Q: The target is the putative bacterial transcriptional regulatory protein PdtaR: MKRILLVEDDKHLQFLIREELVDEGYEVVIAGDGIEAMSLLQAEDARNPDLIILDIRMPRMDGFETMGHILKSRVDSPIIIHSAFSGYKNHPLTMAADAYVVKSHDFTRLKATVSELLGAKDSVYPALVAQAV

The starting design is an 85-residue minibinder: SLDLEGFAELVLRQLGGPPERERLFREDGAEVYVASWERDSIEIRAEGDVVRVRLRYAPEGAPPKVVEVTMSREEFEEIHREMSQ

Structure prediction before any mutation:
């Protein structure tokens, strides 16, 4: 069973996204902010998630800071940036992510991106998932 | 013109600290800023309306990775403004 770390501070959105991903057969672990996310990722004997979904705009430690910590860590999980704004696509740290998905009322694109990245992780070349829309 | 040093400092802070070494110069009509911190580095090259950012960062226990981004001056200023907010 593939495990996804969802880093999202909005509790309603946490519930909706988790419900969608569990219905697809994934295990979902939720972190409400970047501090909690890093605590989960750095725990002794912690199993790395198979994929990370990261919101950029969060309280306490924002998503760019969280992204920087993940990129410098031993965690090698694929990363989806899940943001309400399209304007961050060219930020150097977001360009280091494996995909950028703009938040939508429809989770079809997010789920497709998750499936593609989890299917491609054994590739010799890093797979880049084209941004919908 | 563009604040290449300020932009680079904000990016490198996201990776764990301010730059330790830095140089700003002009080369072949382009303004170039390079900076490094431990195993990380950034190069920003601005020529006309084109800004190229090359970021090198080293994950713990892994080889360095490189990301290159090309943008317009307007995009650079927008991103810099957003990072500063």
């Amino acid at each position: 069973m593939k495990r996804i770390l969802l880093v999202e501070d909005d509790k309603h959105l946490q519930f909706l996204i988790r419900e969608e991903l569990v219905d697809e057969g994934y295990e979902v672990v939720i972190a409400g902010d970047g501090i909690e996310a890093m605590s989960l990722l750095q725990a002794e004997d912690a199993r790395n998630p198979d994929l990370i979904i990261l919101d950029i705009r969060m309280p306490r430690m924002d998503g760019f800071e969280t992204m920087g910590h993940i990129l410098k860590s031993r965690v090698d999980s694929p990363i989806i940036i899940h943001s309400a704004f399209s304007g961050y696509k060219n930020h150097p740290l977001t360009m280091a992510a494996d995909a950028y998905v703009v938040k939508s009322h429809d989770f079809t694109r997010l789920k497709a991106t998750v499936s593609e990245l989890l299917g491609a992780k054994d590739s010799v070349y890093p797979a880049l998932v084209a941004q919908a829309v | 013109s563009l604040d290449l040093e300020g932009f680079a400092e904000l990016v490198l802070r996201q990776l764990g600290g301010p730059p330790e070494r830095e140089r700003l110069f002009r080369e072949d009509g382009a303004e170039v800023y390079v900076a490094s911190w431990e195993r990380d580095s950034i190069e920003i090259r601005a020529e006309g309306d084109v800004v190229r950012v090359r970021l090198r960062y080293a994950p713990e226990g892994a080889p360095p990775k490189v990301v290159e981004v090309t943008m317009s001056r307007e995009e650079f200023e927008e991103i810099h403004r957003e990072m500063s907010q």

Where do they meet?

A: The site includes target helix residues Phe64, Gly68, Lys72, Pro92, Leu93 and Met95, and loop residues Tyr88, Asn90 and His91. The binder covers it with two helices, several strands and a loop. All structures and outcomes here are computed, with no measured affinities behind them. Mutations are always in the binder.

Q: What happens with glutamine 14 to arginine and glutamate 60 to aspartate?

A: Predicted binding is far weaker. Originally, binder Gln14 in helix 1 and Glu60 in the loop hydrogen-bond to the target backbone at Glu65 and Lys72, respectively. The mutant cannot be placed reliably, so the cause is unclear.

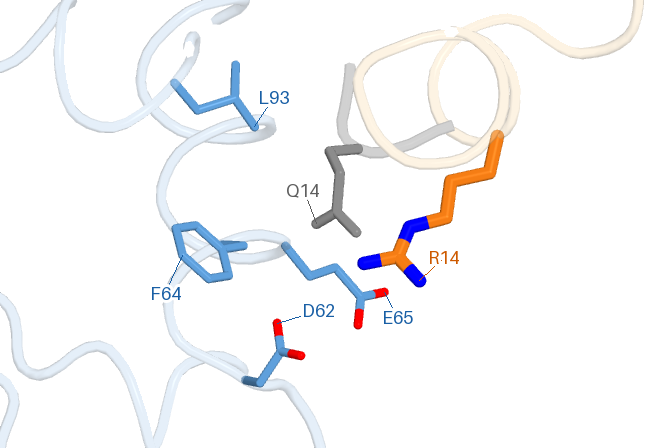
Glutamine 14 to arginine, overlaid on the earlier pose near target Phe64 and Glu65, with the old side chain gray, the new orange and target residues blue. In every panel, a dashed line is a polar contact in that particular model; the text counts only contacts that most of the models share.

Q: And glutamate 60 to proline with glutamate 82 to glutamine?

A: The modelled interface deteriorates, so the starting design stays. Binder Pro60 still lies against target Lys72, Ser73 and Arg74, but the backbone hydrogen bond disappears, possibly because proline has no amide hydrogen. Binder Gln82 keeps its contact with target Tyr88.

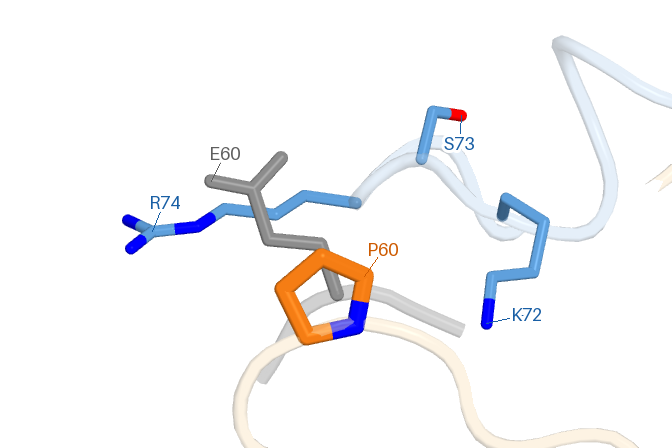
Glutamate 60 to proline beside target Lys72, Ser73 and Arg74.

Q: What about glutamine 14 to alanine and glutamate 22 to leucine?

A: Predicted binding is stronger, making this the best design so far. Binder Ala14 gives up the hydrogen bond and only grazes the target, while position 22 in strand 1 makes no lasting contact either way. Binder Leu55 replaces Val11 against target Pro92. A smaller residue 14 may let the binder settle differently, though neither mutation is tested alone.

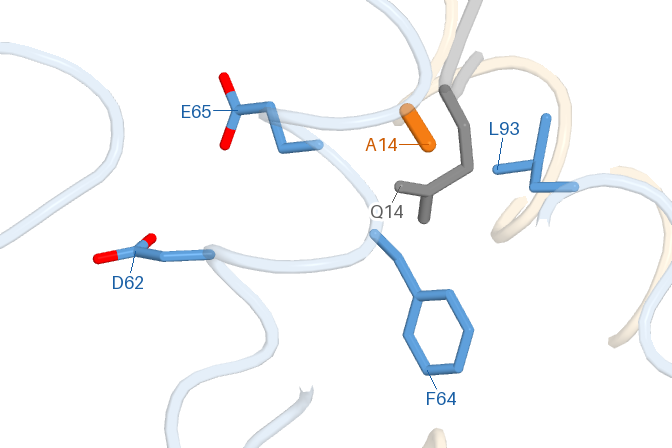
Glutamine 14 to alanine near target Phe64, Glu65 and Leu93.

Q: From there, valine 69 to glutamate and glutamate 82 to alanine?

A: The pair is predicted to be very damaging. In strand 5, binder Glu69 keeps target Met95 but loses Asn90, which also loses its hydrogen bond to binder Glu75. Binder Ala82 keeps target Tyr88 but loses Phe85. Putting a charge at a packing position is a plausible cause.

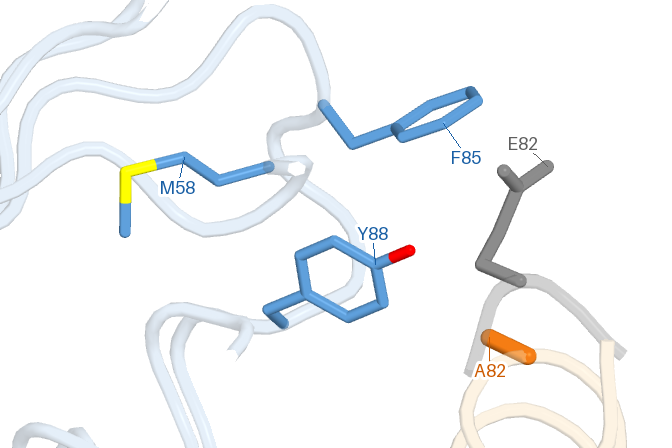
Glutamate 82 to alanine near target Phe85 and Tyr88.

Q: How do alanine 14 to valine and methionine 83 to alanine fare?

A: This mutant is predicted to bind more weakly. Binder Val14 reaches target Gly68 and Leu93, while its neighbor Leu15 loses both, along with target Lys72, suggesting displacement. In helix 2, binder Ala83 gives up methionine's contacts with target Phe64 and His91.

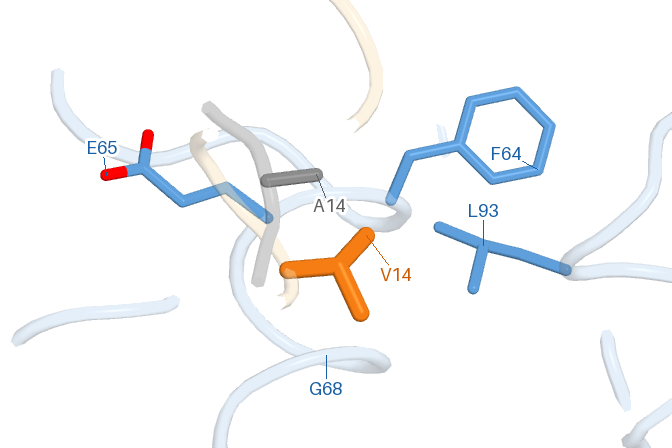
Alanine 14 to valine beside target Gly68 and Leu93.

Q: Alanine 58 to tryptophan with glutamine 85 to leucine?

A: They are predicted to be tolerated, with no clear gain, and are not kept. Binder Trp58 makes a backbone hydrogen bond to target Lys72, and the terminal Leu85 brushes target Arg57. Neither loop side chain adds much packing.

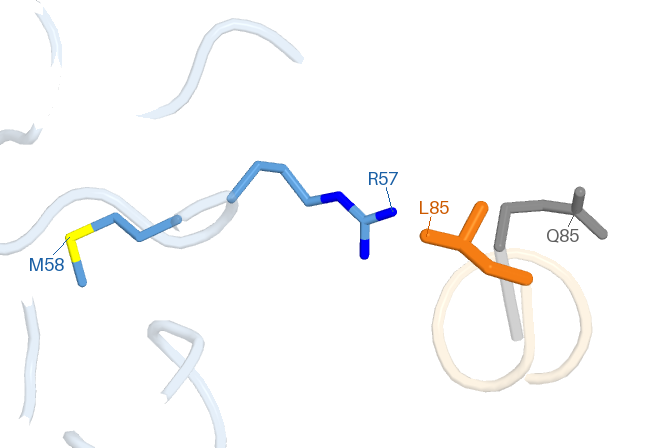
Glutamine 85 to leucine near target Arg57 and Met58.

Q: What of leucine 15 to valine and glutamate 75 to lysine?

A: The mutant is less likely to bind, by the model. Binder Val15 retains target Lys72 but loses Gly68 and Leu93, perhaps for lack of reach. Binder position 75 trades its hydrogen bond with target Asn90 for one to the Gly87 backbone.

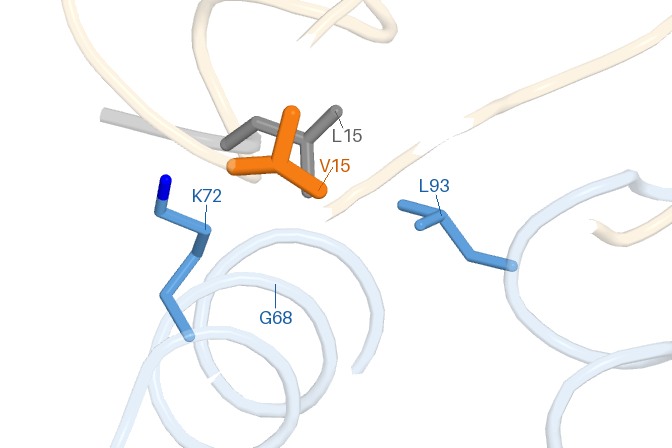
Leucine 15 to valine beside target Gly68, Lys72 and Leu93.

Q: And glutamate 82 to alanine with methionine 83 to phenylalanine?

A: The modelled interface improves, and both are carried forward. Binder Phe83 keeps target Phe64 and His91 and adds Met58 and Tyr88, a largely aromatic patch that may suit its ring. Binder Ala82 still meets target Tyr88, and binder Phe7 gains target His91. Alanine's presence here also points to Glu69 as the earlier problem.

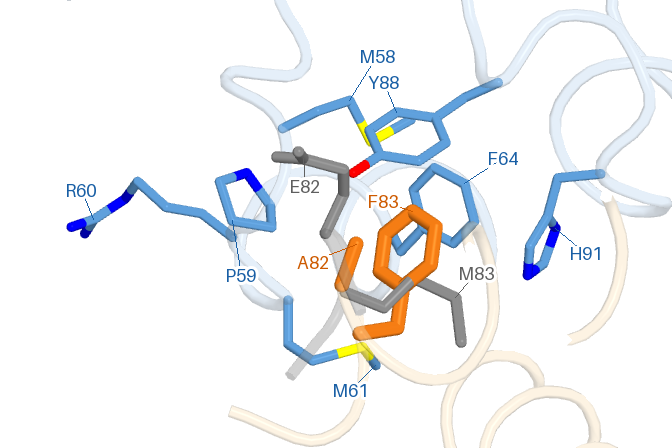
Methionine 83 to phenylalanine and glutamate 82 to alanine near target Met58, Phe64, Tyr88 and His91.

Q: What do alanine 14 to phenylalanine and leucine 55 to valine do?

A: Predicted binding becomes much weaker. Binder Phe14 covers target Gly68, Leu71 and Leu93, but Phe7, Val11 and Leu15 on the same binder helix each lose a contact, suggesting crowding. In strand 4, the shorter Val55 no longer reaches target Pro92.

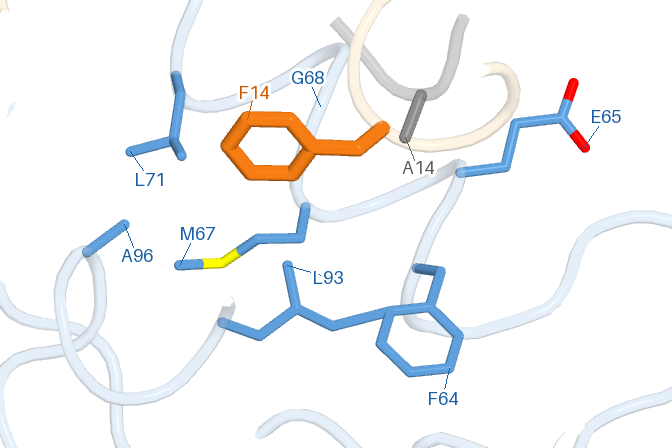
Alanine 14 to phenylalanine near target Gly68, Leu71 and Leu93.

Q: Leucine 10 to tryptophan with leucine 55 to isoleucine?

A: The modelled interface deteriorates sharply. Binder Trp10 loses leucine's faint contact with target Met61. Binder Ile55 keeps target Pro92 and adds Leu93, yet binder Phe7 and Leu15 lose packing. Either mutation might disturb how helix 1 sits.

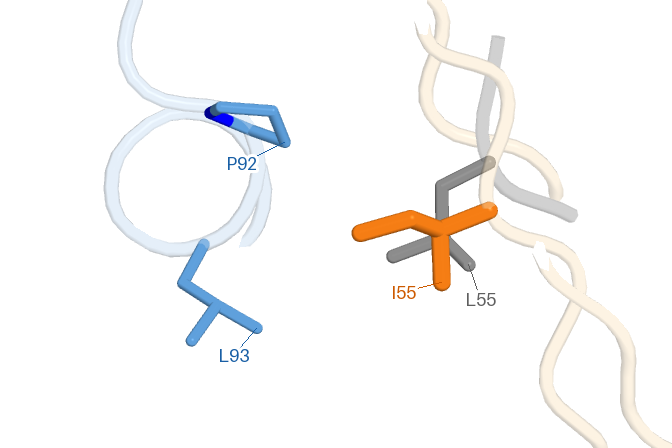
Leucine 55 to isoleucine beside target Pro92 and Leu93.

Q: How about glutamate 75 to valine and isoleucine 79 to valine?

A: Predicted binding is essentially unchanged, so the best design so far stands. Binder Val75 rests against target Asn90 in place of a hydrogen bond. Binder Val79 keeps target His91 but loses Tyr88 and Asn90, contacts that appear dispensable here.

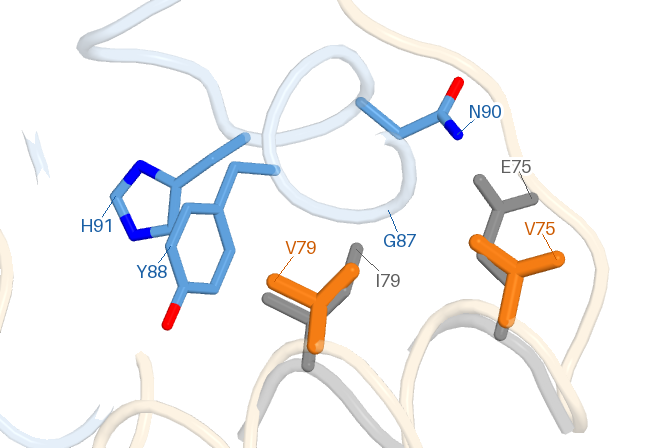
Isoleucine 79 to valine and glutamate 75 to valine near target Tyr88, Asn90 and His91.

Q: And valine 67 to serine with phenylalanine 83 to alanine?

A: Together they are predicted to be damaging. Binder Ser67 exchanges strand 5 packing against target Pro92, Met95 and Ala96 for a hydrogen bond to the Pro92 backbone, probably a poor trade on a nonpolar surface. Binder Ala83 retains only target Phe64.

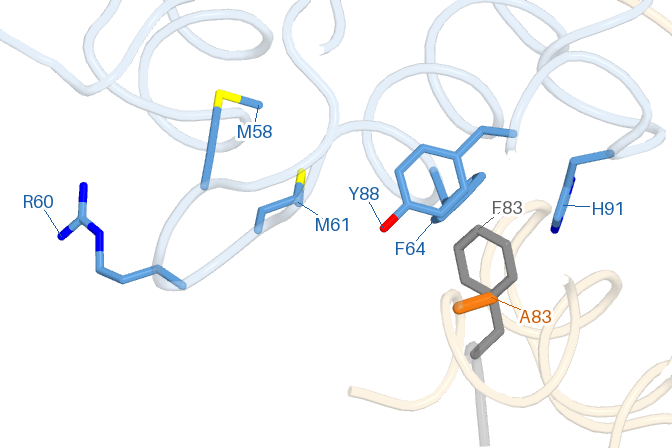
Phenylalanine 83 to alanine near target Phe64, Tyr88 and His91.

Q: Aspartate 40 to isoleucine and isoleucine 79 to leucine?

A: By the model, this mutant is far less likely to bind. Isoleucine cannot form the salt bridge that binder Asp40, in strand 3, makes with target Lys72. That loss may matter, but the mutant's placement is too uncertain to judge either mutation.

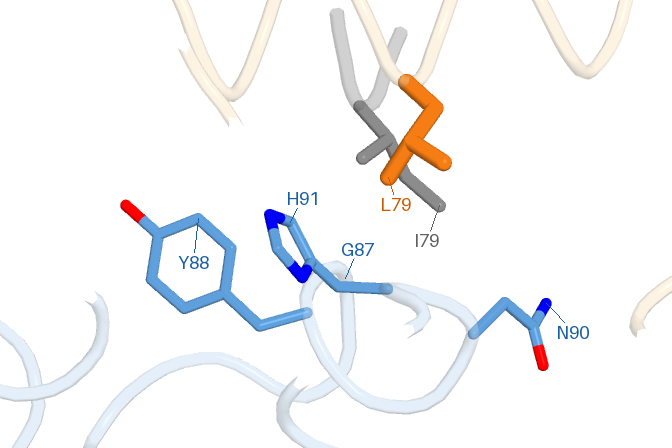
Isoleucine 79 to leucine with target Tyr88, Asn90 and His91.

Q: What about phenylalanine 7 to tyrosine and aspartate 40 to glutamate?

A: Predicted binding is weaker. Binder Tyr7 keeps target Pro92 but loses His91. Binder Glu40 preserves the salt bridge, though binder Ala58 loses its backbone hydrogen bond to target Lys72. Even an added hydroxyl or methylene may shift the fit.

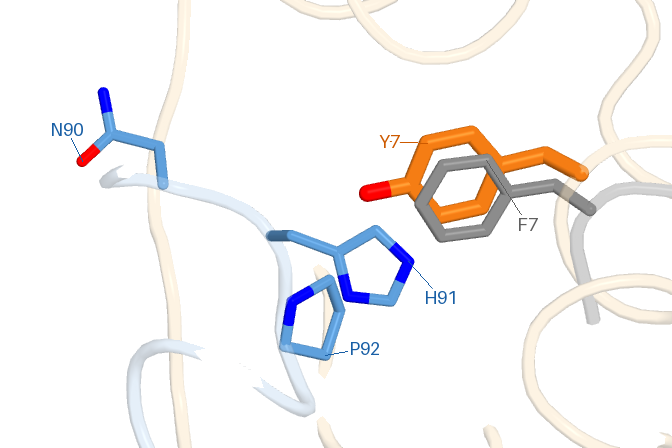
Phenylalanine 7 to tyrosine beside target His91 and Pro92.

Q: Isoleucine 79 to glutamine with phenylalanine 83 to isoleucine?

A: The modelled interface is about as good as before, and neither is adopted. Binder Gln79 loses target Asn90 but hydrogen-bonds to the backbone of Gly87 and His91. Binder Ile83 loses target Met58 while keeping its aromatic partners. Gains and losses may cancel.

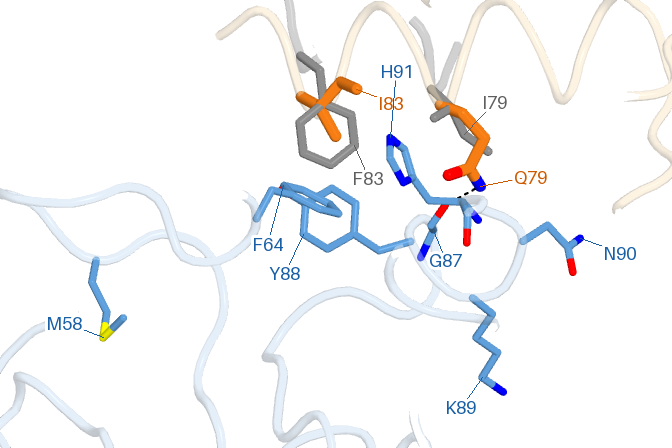
Phenylalanine 83 to isoleucine and isoleucine 79 to glutamine near target Phe64, Gly87, Tyr88 and His91.

Q: How do proline 59 to glycine and valine 67 to leucine fare?

A: The mutant is predicted to bind much more weakly. Both positions keep their target partners, so their own contacts do not explain it. Elsewhere, binder Phe7 and Val11 lose packing, and binder Arg39 approaches the likewise positive target Lys72. A looser loop or a bulkier strand residue could be responsible.

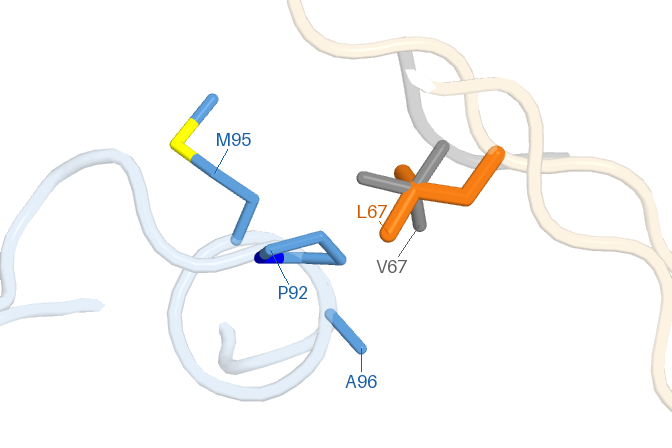
Valine 67 to leucine beside target Pro92, Met95 and Ala96.

Q: And isoleucine 79 to valine with phenylalanine 83 to alanine?

A: This pair is predicted to be advantageous, giving a new best design so far. Binder Val79 keeps only target His91, and binder Ala83 only target Phe64, while binder Val11 moves from target Leu93 to Pro92. These sparser contacts do not explain the gain. Neither mutation brings an improvement in its earlier pairings, so context seems to matter.

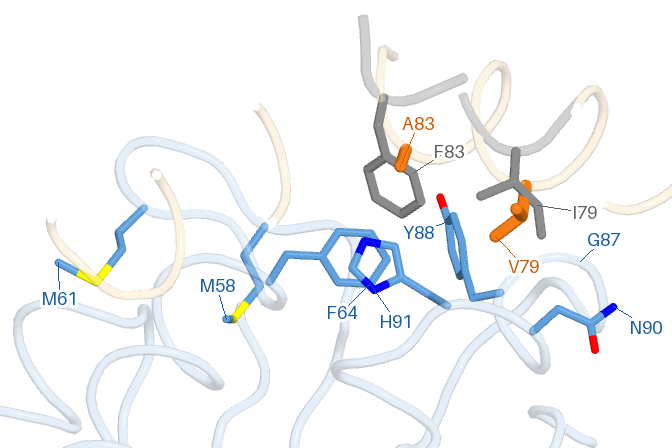
Phenylalanine 83 to alanine and isoleucine 79 to valine near target Phe64, Tyr88 and His91.

Q: What about leucine 15 to methionine and valine 69 to glutamate?

A: Predicted binding is far weaker. Binder Met15 replaces leucine's packing with a backbone hydrogen bond to target Lys72. Binder Glu69 loses target Asn90 and Pro92, keeping Met95, which again suggests that a carboxylate fits poorly there.

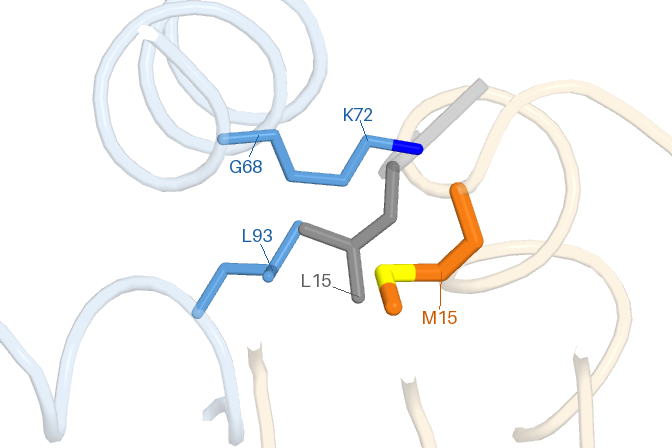
Leucine 15 to methionine beside target Gly68, Lys72 and Leu93.

Q: Which design is best overall?

A: It combines glutamine 14 to alanine, glutamate 22 to leucine, isoleucine 79 to valine, glutamate 82 to alanine and methionine 83 to alanine. It is predicted to bind far more tightly than the start, with a confidently modelled interface.

Its sequence is: SLDLEGFAELVLRALGGPPERLRLFREDGAEVYVASWERDSIEIRAEGDVVRVRLRYAPEGAPPKVVEVTMSREEFEEVHRAASQ

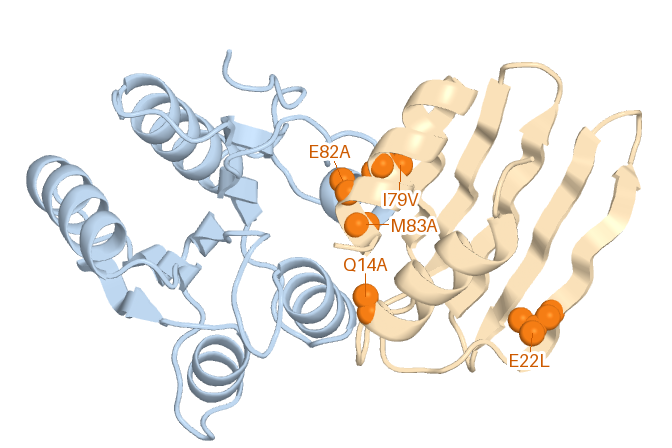
The final complex, with the target pale blue, the binder pale orange and side chains that differ from the start as orange spheres.

Q: What does this target want from a binder?

A: The predictions favor closely fitted nonpolar packing around target Pro92, Leu93, Met95 and Ala96, supplied by binder Phe7, Val11, Leu15, Val53, Leu55, Tyr57, Val67 and Val69. Beside that patch, target Lys72 takes a salt bridge from binder Asp40 and a backbone hydrogen bond from binder Glu60.

They also favor alanine at binder position 14. Helix 2 accepts more variety, doing best with the small combination of Val79, Ala82 and Ala83, so more contacts need not mean stronger predicted binding.

Because the mutations come in pairs, individual blame is inferred. Still, the predictions argue against enlarging binder Ala14, placing glutamate at 69, removing the acid at 40, altering loop residues 59 and 60, or reshaping positions 7, 15, 55 and 67, even conservatively.